Substitutions in a nanobody modelled against a Streptomyces UBP-type domain-containing protein

The starting design was a 124-residue nanobody (VHH), modelled with all three CDR loops against its target, a UBP-type domain-containing protein from Streptomyces, or possibly one domain of it. All structures and binding effects described here were computed, not measured. Numbering is sequential along each chain, not by an antibody scheme.

Target sequence: MTSPHGIDPAVPPSGTGCVECDAGGGWWFHLRRCAQCGHIGCCDDSPGKHATAHARDSGHPVIRSFEPGEAWFYDYETSEGYASGPPLAPPESHPVDQPTPGPAGRVPADWADRLG

Starting binder sequence: QVQLVESGGGLVQPGGSLRLSCAASGFRLLYYQVAWFRQAPGKEREGVSWLLSFISKTTYVDSVKDRFTISRHNANNTVYLQMNMLKPEDTAIYYCAATKGYLFELEEEDMDYWGQGTQVTVSS

A model of the two together, with the target as the first chain:
């Protein structure tokens, strides 16, 4: 798949954790990668919902899952999902041994009750 | 050991409301995509509403949009279908189903687990 809109396969991820959560001391359930600029943000079940905020604020509508073993993309502009897409610059996911939810030390004991 | 159990069906007048529950045991629904299907007498089973947990998105077939609301309650491992403004054509057996697949359209054949069904009858 070419990069006609919202995907730049050459751009690596910003890191292995949610940018905003790391800066502000928050925690995440799952991680998403902006397919255009590589921003890593937390999913909509997470308290911060930073991947959605990034898509809104940056105008970059396409994300890929950053979870191990997942290859799906989602386009916030069209509200359409795709089971796969072009390979993106490695790493393709956070490390398999990284905690989910994460990061270690910031996740409340009752985190499952706080999703949503 | 893995089970989905629907409850909350019954007889209701047109315009009334029911809330269906789908309680899971043996696994955590927060890791699954969940769908409600229904089968009216003499008809094929059809999708009604689905919760795509991995993108936190809810979807509805057009005929129930704005009347039905799907939601997940992680603390009790249960998915609900709130059904408002019920019509006679909503009469059916309602089934809860779940899959771990990362699919954006949930078809009957994609489901890993099914409940037994609960009857909803809108009086005629």
């Amino acid at each position: 798949m070419t990069s006609p809109h919202g995907i730049d396969p050459a751009v690596p991820p910003s890191g292995t954790g949610c940018v905003e959560c790391d800066a502000g001391g928050g925690w995440w359930f799952h991680l998403r990668r902006c397919a255009q600029c590589g921003h890593i943000g937390c999913c909509d079940d997470s308290p911060g919902k930073h991947a959605t905020a990034h898509a809104r604020d940056s105008g970059h509508p396409v994300i890929r899952s950053f979870e191990p073993g997942e290859a799906w993309f989602y386009d916030y502009e069209t509200s359409e999902g795709y089971a796969s897409g072009p390979p993106l610059a490695p790493p393709e996911s956070h490390p398999v041994d990284q905690p989910t939810p994460g990061p270690a030390g910031r996740v409340p004991a009752d985190w499952a009750d706080r999703l949503g | 050991q893995v089970q989905l159990v629907e409850s909350g069906g019954g007889l209701v007048q047109p315009g009334g409301s029911l809330r269906l529950s789908c309680a899971a045991s043996g696994f955590r629904l927060l890791y699954y995509q969940v769908a409600w299907f229904r089968q009216a007498p003499g008809k094929e089973r059809e999708g009604v509403s689905w919760l795509l947990s991995f993108i936190s998105k809810t979807t509805y077939v057009d005929s129930v949009k704005d009347r039905f609301t799907i939601s997940r309650h992680n603390a009790n491992n249960t998915v609900y279908l709130q059904m408002n403004m019920l019509k006679p054509e909503d009469t059916a057996i309602y089934y809860c189903a779940a899959t771990k697949g990362y699919l954006f359209e949930l078809e009957e054949e994609d489901m890993d687990y099914w409940g037994q069904g609960t009857q909803v009858t809108v009086s005629s």

In CDR1, Leu30 and Tyr31 rested against target Phe29. Phe54 and Ile55 of CDR2, with Tyr102 and Phe104 of CDR3, gathered around target Trp72. Target Asp45 accepted a hydrogen bond from binder Ser56 and formed a salt bridge with framework Arg72. Each round modified the binder, starting from the best design so far.

Round 1. Y102G+F104Q replaced two CDR3 aromatics. Tyr102 had lain against target Glu70 and Trp72, hydrogen-bonding to the glutamate, while Phe104 had touched Trp72, Gly81 and Tyr82. When the pair was introduced, the predicted complex was far weaker. The binder could no longer be placed reliably. Loss of aromatic packing around Trp72 was a likely cause, although the two effects could not be separated.

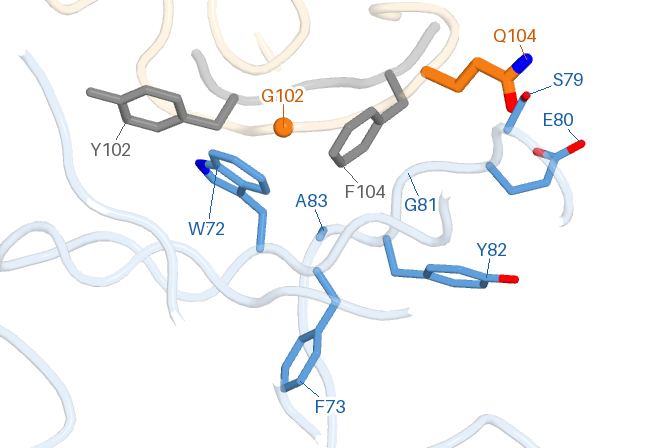
Y102G+F104Q near target Trp72, Gly81 and Tyr82, with old side chains in gray, new ones in orange and target residues in blue. Each close-up shows one of several predicted models, with close polar atoms joined by dashes; the text follows the consensus of the predictions, so the two can differ.

Round 2. Y102G alone removed the ring beside target Glu70 and Trp72, leaving Phe104 in place. The substitution was predicted to make the nanobody bind much worse. Again no dependable binding geometry emerged, so this change sufficed for a large loss. Glycine offers no side chain for packing and may also have loosened the loop.

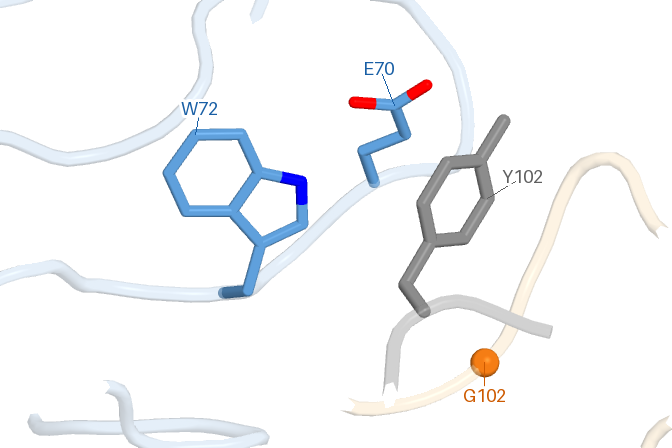
Y102G beside target Glu70 and Trp72.

Round 3. L30I+Y31D altered CDR1, where both original residues touched target Phe29 and the leucine also reached Leu115. With these substitutions, predicted binding was down against the best design so far. The binder's position became uncertain. Aspartate is a poor partner for an aromatic face and isoleucine branches differently from leucine, so either could have contributed.

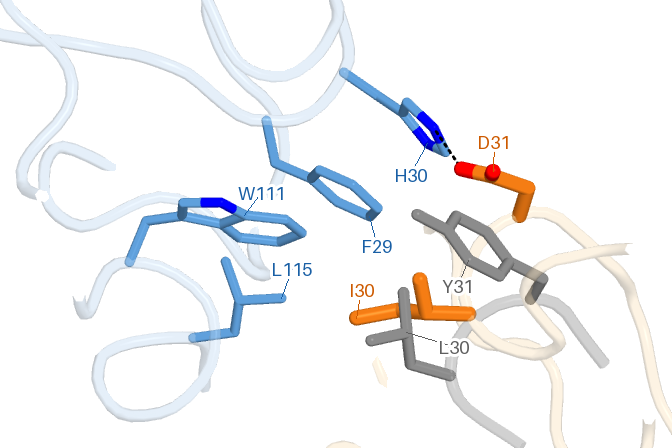
L30I+Y31D near target Phe29, His30, Trp111 and Leu115.

Round 4. F54Q changed a CDR2 residue that leaned on target Trp72 and made a backbone hydrogen bond to target Arg32. Relative to the best design so far, it gave a poorer predicted binder. Gln54 touched both residues, but the hydrogen bond disappeared, as did the packing of binder Tyr102 against target Glu70. The phenyl ring had probably helped to seat the neighbouring contacts as well as its own.

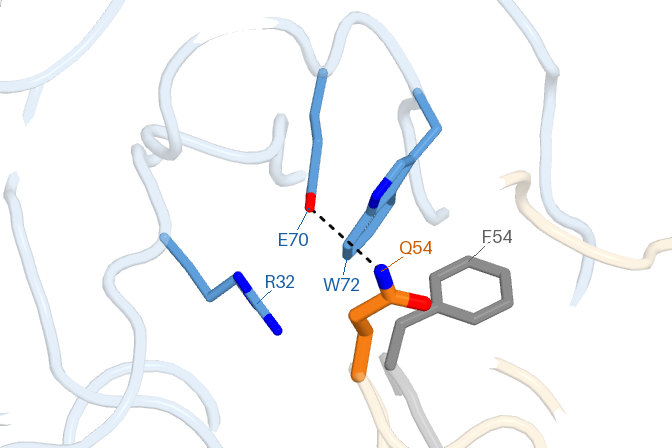
F54Q among target Arg32, Glu70 and Trp72.

Round 5. M111L replaced a CDR3 methionine that had no persistent contact with the target. With leucine there, the modelled complex was weaker. No trustworthy arrangement of the chains was obtained. The contacts did not explain this, though methionine may have supported the loop's shape.

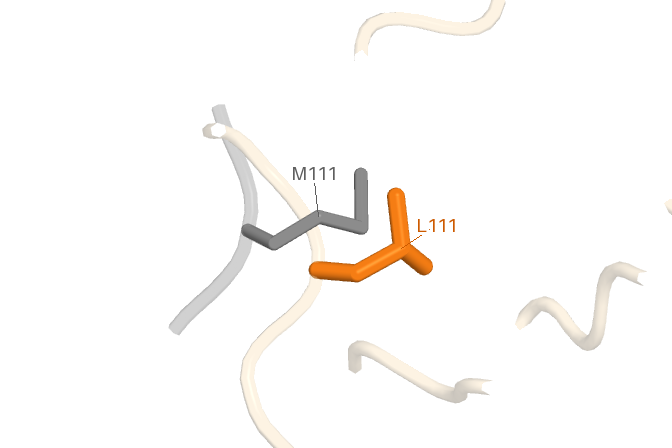
M111L, with no target residue near enough to draw.

Round 6. L30P+Y102L changed the leucine against target Phe29 and Leu115, and the tyrosine against target Glu70 and Trp72. Together they were expected to make the nanobody bind worse. The model left its placement unresolved. Proline could have distorted CDR1, and leucine lacks a flat face for Trp72, but neither was tested alone.

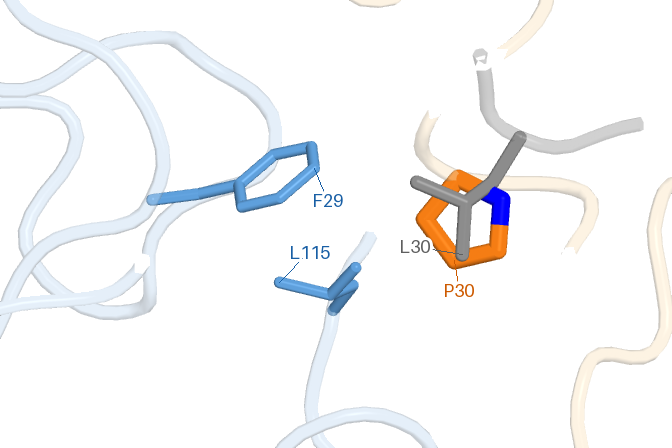
L30P beside target Phe29 and Leu115.

Round 7. S56E replaced the CDR2 serine that hydrogen-bonded to target Asp45. With this substitution, computed binding was up on the best design so far. Glu56 formed a salt bridge with target Arg32 and lay along Cys43, Asp44 and Asp45. The charge pair and broader packing apparently outweighed repulsion from the nearby aspartates. S56E was carried forward.

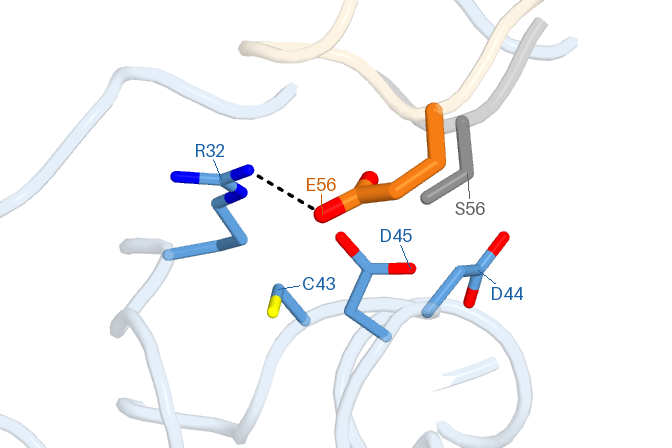
S56E among target Arg32, Cys43, Asp44 and Asp45.

Round 8. S53L enlarged a CDR2 residue that only grazed target Asp45. Compared with the best design so far, the result was a far poorer predicted binder. It had no well-defined position on the target. A bulky nonpolar group may have crowded the loop or the aspartate, whose carboxylate favors polar surroundings.

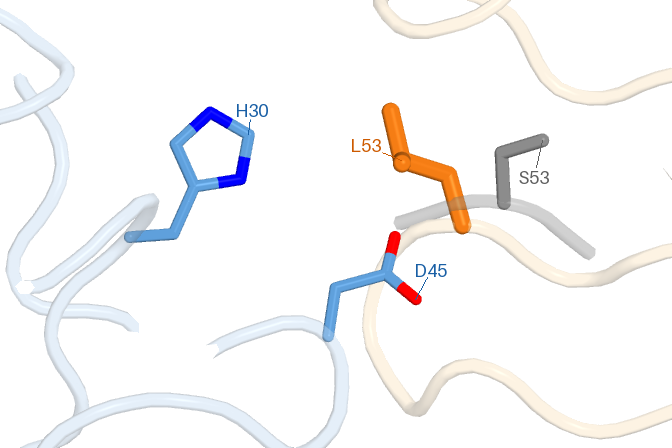
S53L near target His30 and Asp45.

Round 9. E108P replaced a CDR3 glutamate with no lasting target contact. When it was introduced, the predicted complex was tighter. Pro108 also stayed clear of the target, so direct contacts offered no explanation. Proline may have steadied the loop, or removing a negative charge may have helped near an acidic target. E108P was kept alongside S56E.

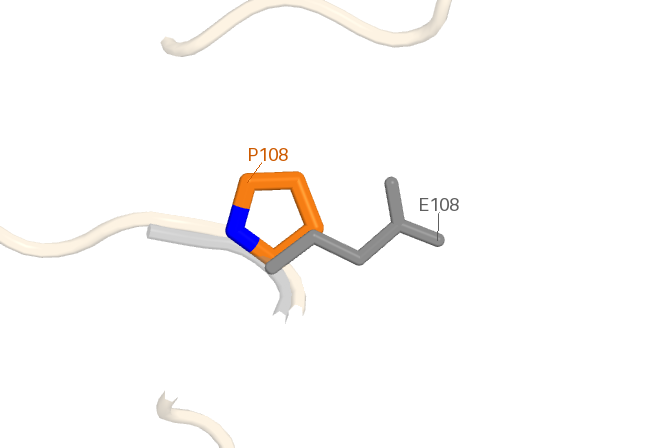
E108P, with no target residue within drawing range.

Round 10. Y102F removed the hydroxyl from the tyrosine that hydrogen-bonded to target Glu70 and rested on Glu70 and Trp72. The nanobody was predicted to bind about as well as before. Phe102 preserved the packing without the hydrogen bond. Taken with the glycine result, this suggested that the ring mattered more than the hydroxyl. The best design so far retained tyrosine.

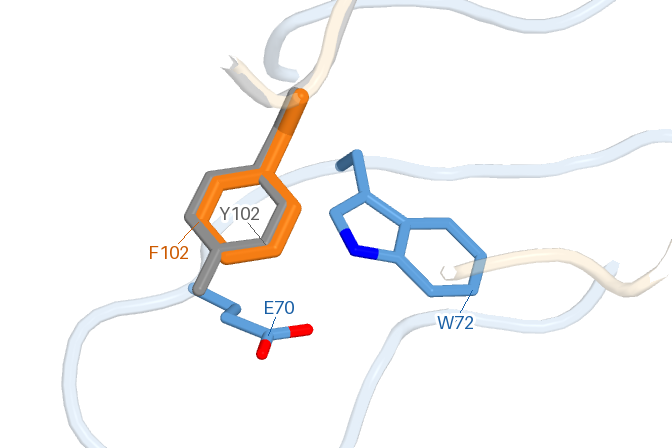
Y102F beside target Glu70 and Trp72.

Round 11. E56G removed the side chain that paired with target Arg32 and lay along Cys43, Asp44 and Asp45. Modelled binding was sharply down against the best design so far. Gly56 made no sustained contact, and a hydrogen bond from framework Asn74 to the backbone of target Ala112 was also lost. Glutamate had probably anchored CDR2, and with it the adjoining framework.

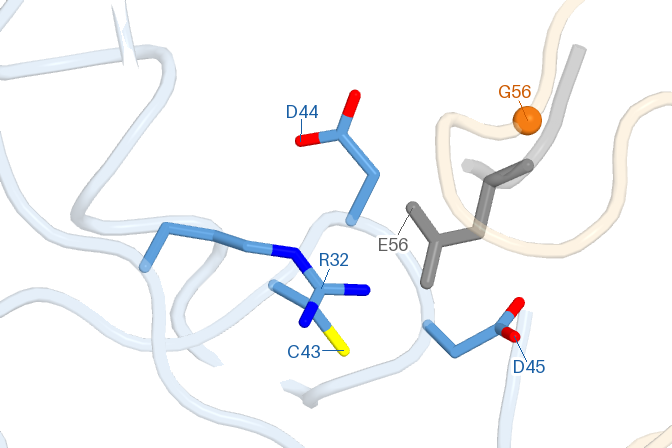
E56G near target Arg32, Cys43, Asp44 and Asp45.

Round 12. L30I, now alone, changed a leucine that in the best design so far touched target Phe29, Trp111 and Leu115. Relative to that design, it made a poorer predicted binder. Ile30 kept Phe29 and Leu115 but missed Trp111, and the hydrogen bond from binder Asn74 moved from the backbone of target Ala112 to that of Leu115. Branching closer to the backbone seemed to fit this hydrophobic patch less well.

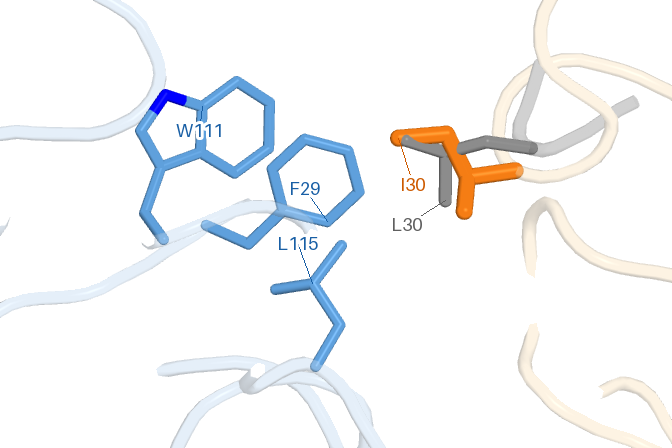
L30I among target Phe29, Trp111 and Leu115.

Round 13. K100E+Y102F reversed the charge of a CDR3 residue with no stable target contact and removed the hydroxyl that bonded to target Glu70. When both were introduced, the computed complex was tighter. Glu100 remained out of contact, while Phe102 lay against Glu70 and Trp72. Since Y102F alone had made little difference, K100E was the likely source of the gain, by itself or in combination, although the contacts did not show how. Both substitutions were carried forward.

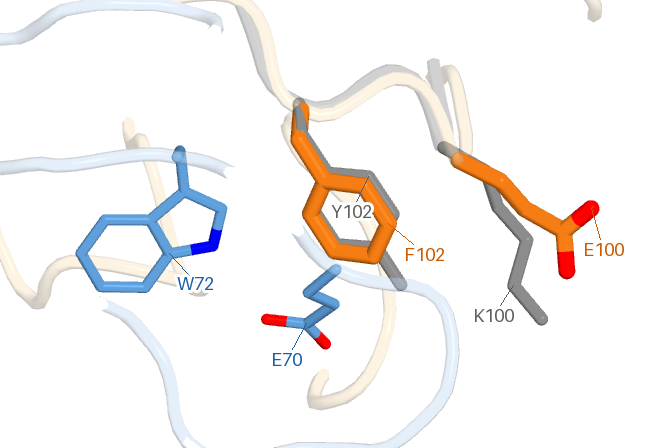
K100E+Y102F, shown with target Glu70 and Trp72.

Round 14. I55N+F102Y replaced the isoleucine touching target Trp72 and Tyr74, and restored tyrosine beside target Glu70 and Trp72. The pair was predicted to make the nanobody bind far worse. A reliable docked structure was not found. Tyrosine and phenylalanine had earlier been interchangeable at 102, so suspicion fell on the polar asparagine beside the target's aromatic rings, though I55N was not isolated.

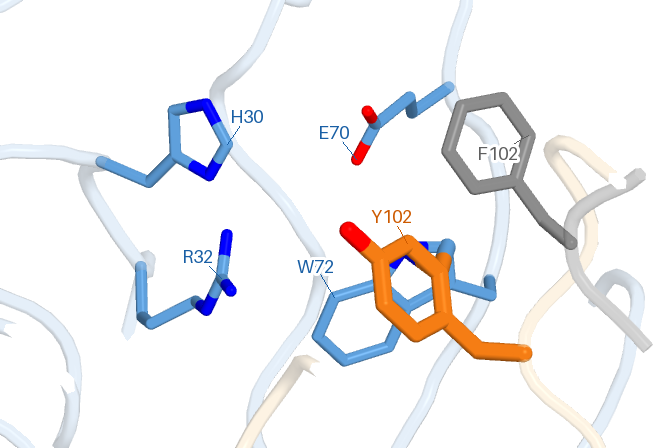
F102Y near target His30, Arg32, Glu70 and Trp72.

Round 15. E100K+F102H returned lysine to a position away from the target and replaced the phenyl ring against target Glu70 and Trp72. With these changes, expected binding was down on the best design so far. Lys100 made no steady contact, and His102 touched the same residues as phenylalanine had. Undoing K100E could have explained the loss, as could histidine's smaller, more polar ring.

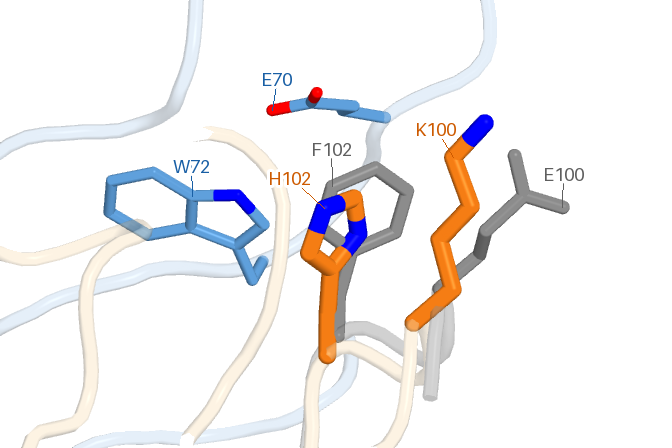
E100K+F102H, shown with target Glu70 and Trp72.

Round 16. E56I+F104R replaced the glutamate paired with target Arg32 and the phenylalanine against target Trp72, Gly81 and Tyr82. Relative to the best design so far, this gave a much poorer predicted binder. Its orientation on the target was undetermined. Isoleucine cannot form the salt bridge, and arginine brought charge to an aromatic site, but their shares of the loss were unknown.

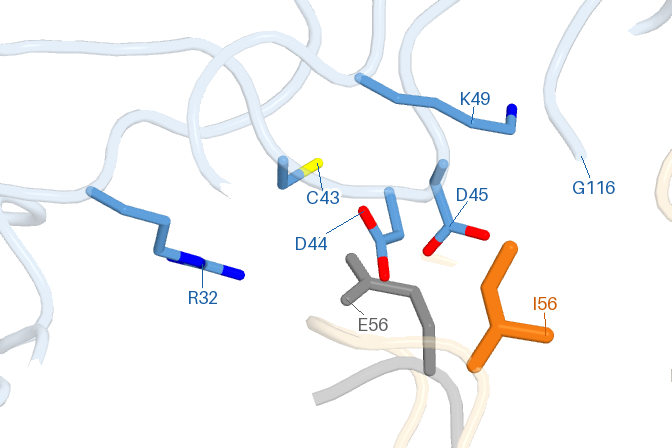
E56I near target Arg32, Cys43, Asp44 and Asp45.

The best design overall came from round 13 and carried S56E+K100E+Y102F+E108P. It was predicted to bind far better than the starting design, with a confidently modelled interface.

Final binder sequence: QVQLVESGGGLVQPGGSLRLSCAASGFRLLYYQVAWFRQAPGKEREGVSWLLSFIEKTTYVDSVKDRFTISRHNANNTVYLQMNMLKPEDTAIYYCAATEGFLFELEPEDMDYWGQGTQVTVSS

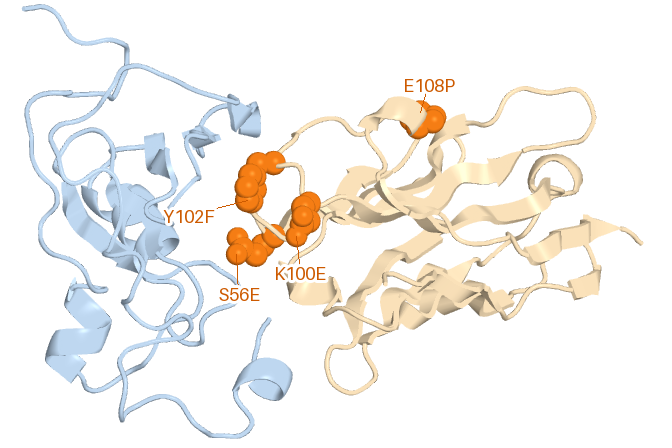
The whole final complex, with the target in pale blue, the binder in pale orange and side chains that differ from the start as orange spheres.

For this target, the predictions favored a hydrophobic cluster around its Trp72: phenylalanine at binder position 54, phenylalanine or tyrosine at 102 and, on the evidence of paired substitutions only, Ile55 and Phe104. They favored glutamate at binder position 56 to meet target Arg32, despite the neighbouring aspartates, and leucine over isoleucine at 30 against target Phe29. Binder Tyr31, Lys57, Arg72 and Asn74 completed the modelled interface, meeting target Phe29, Tyr74, Asp45 and Ala112 respectively, though none was varied alone. Away from direct contact, the predictions preferred Pro108, Met111 and probably Glu100 in CDR3. They argued against glycine at binder positions 56 or 102, a bulky leucine at 53, and polar replacements in the cluster around target Trp72.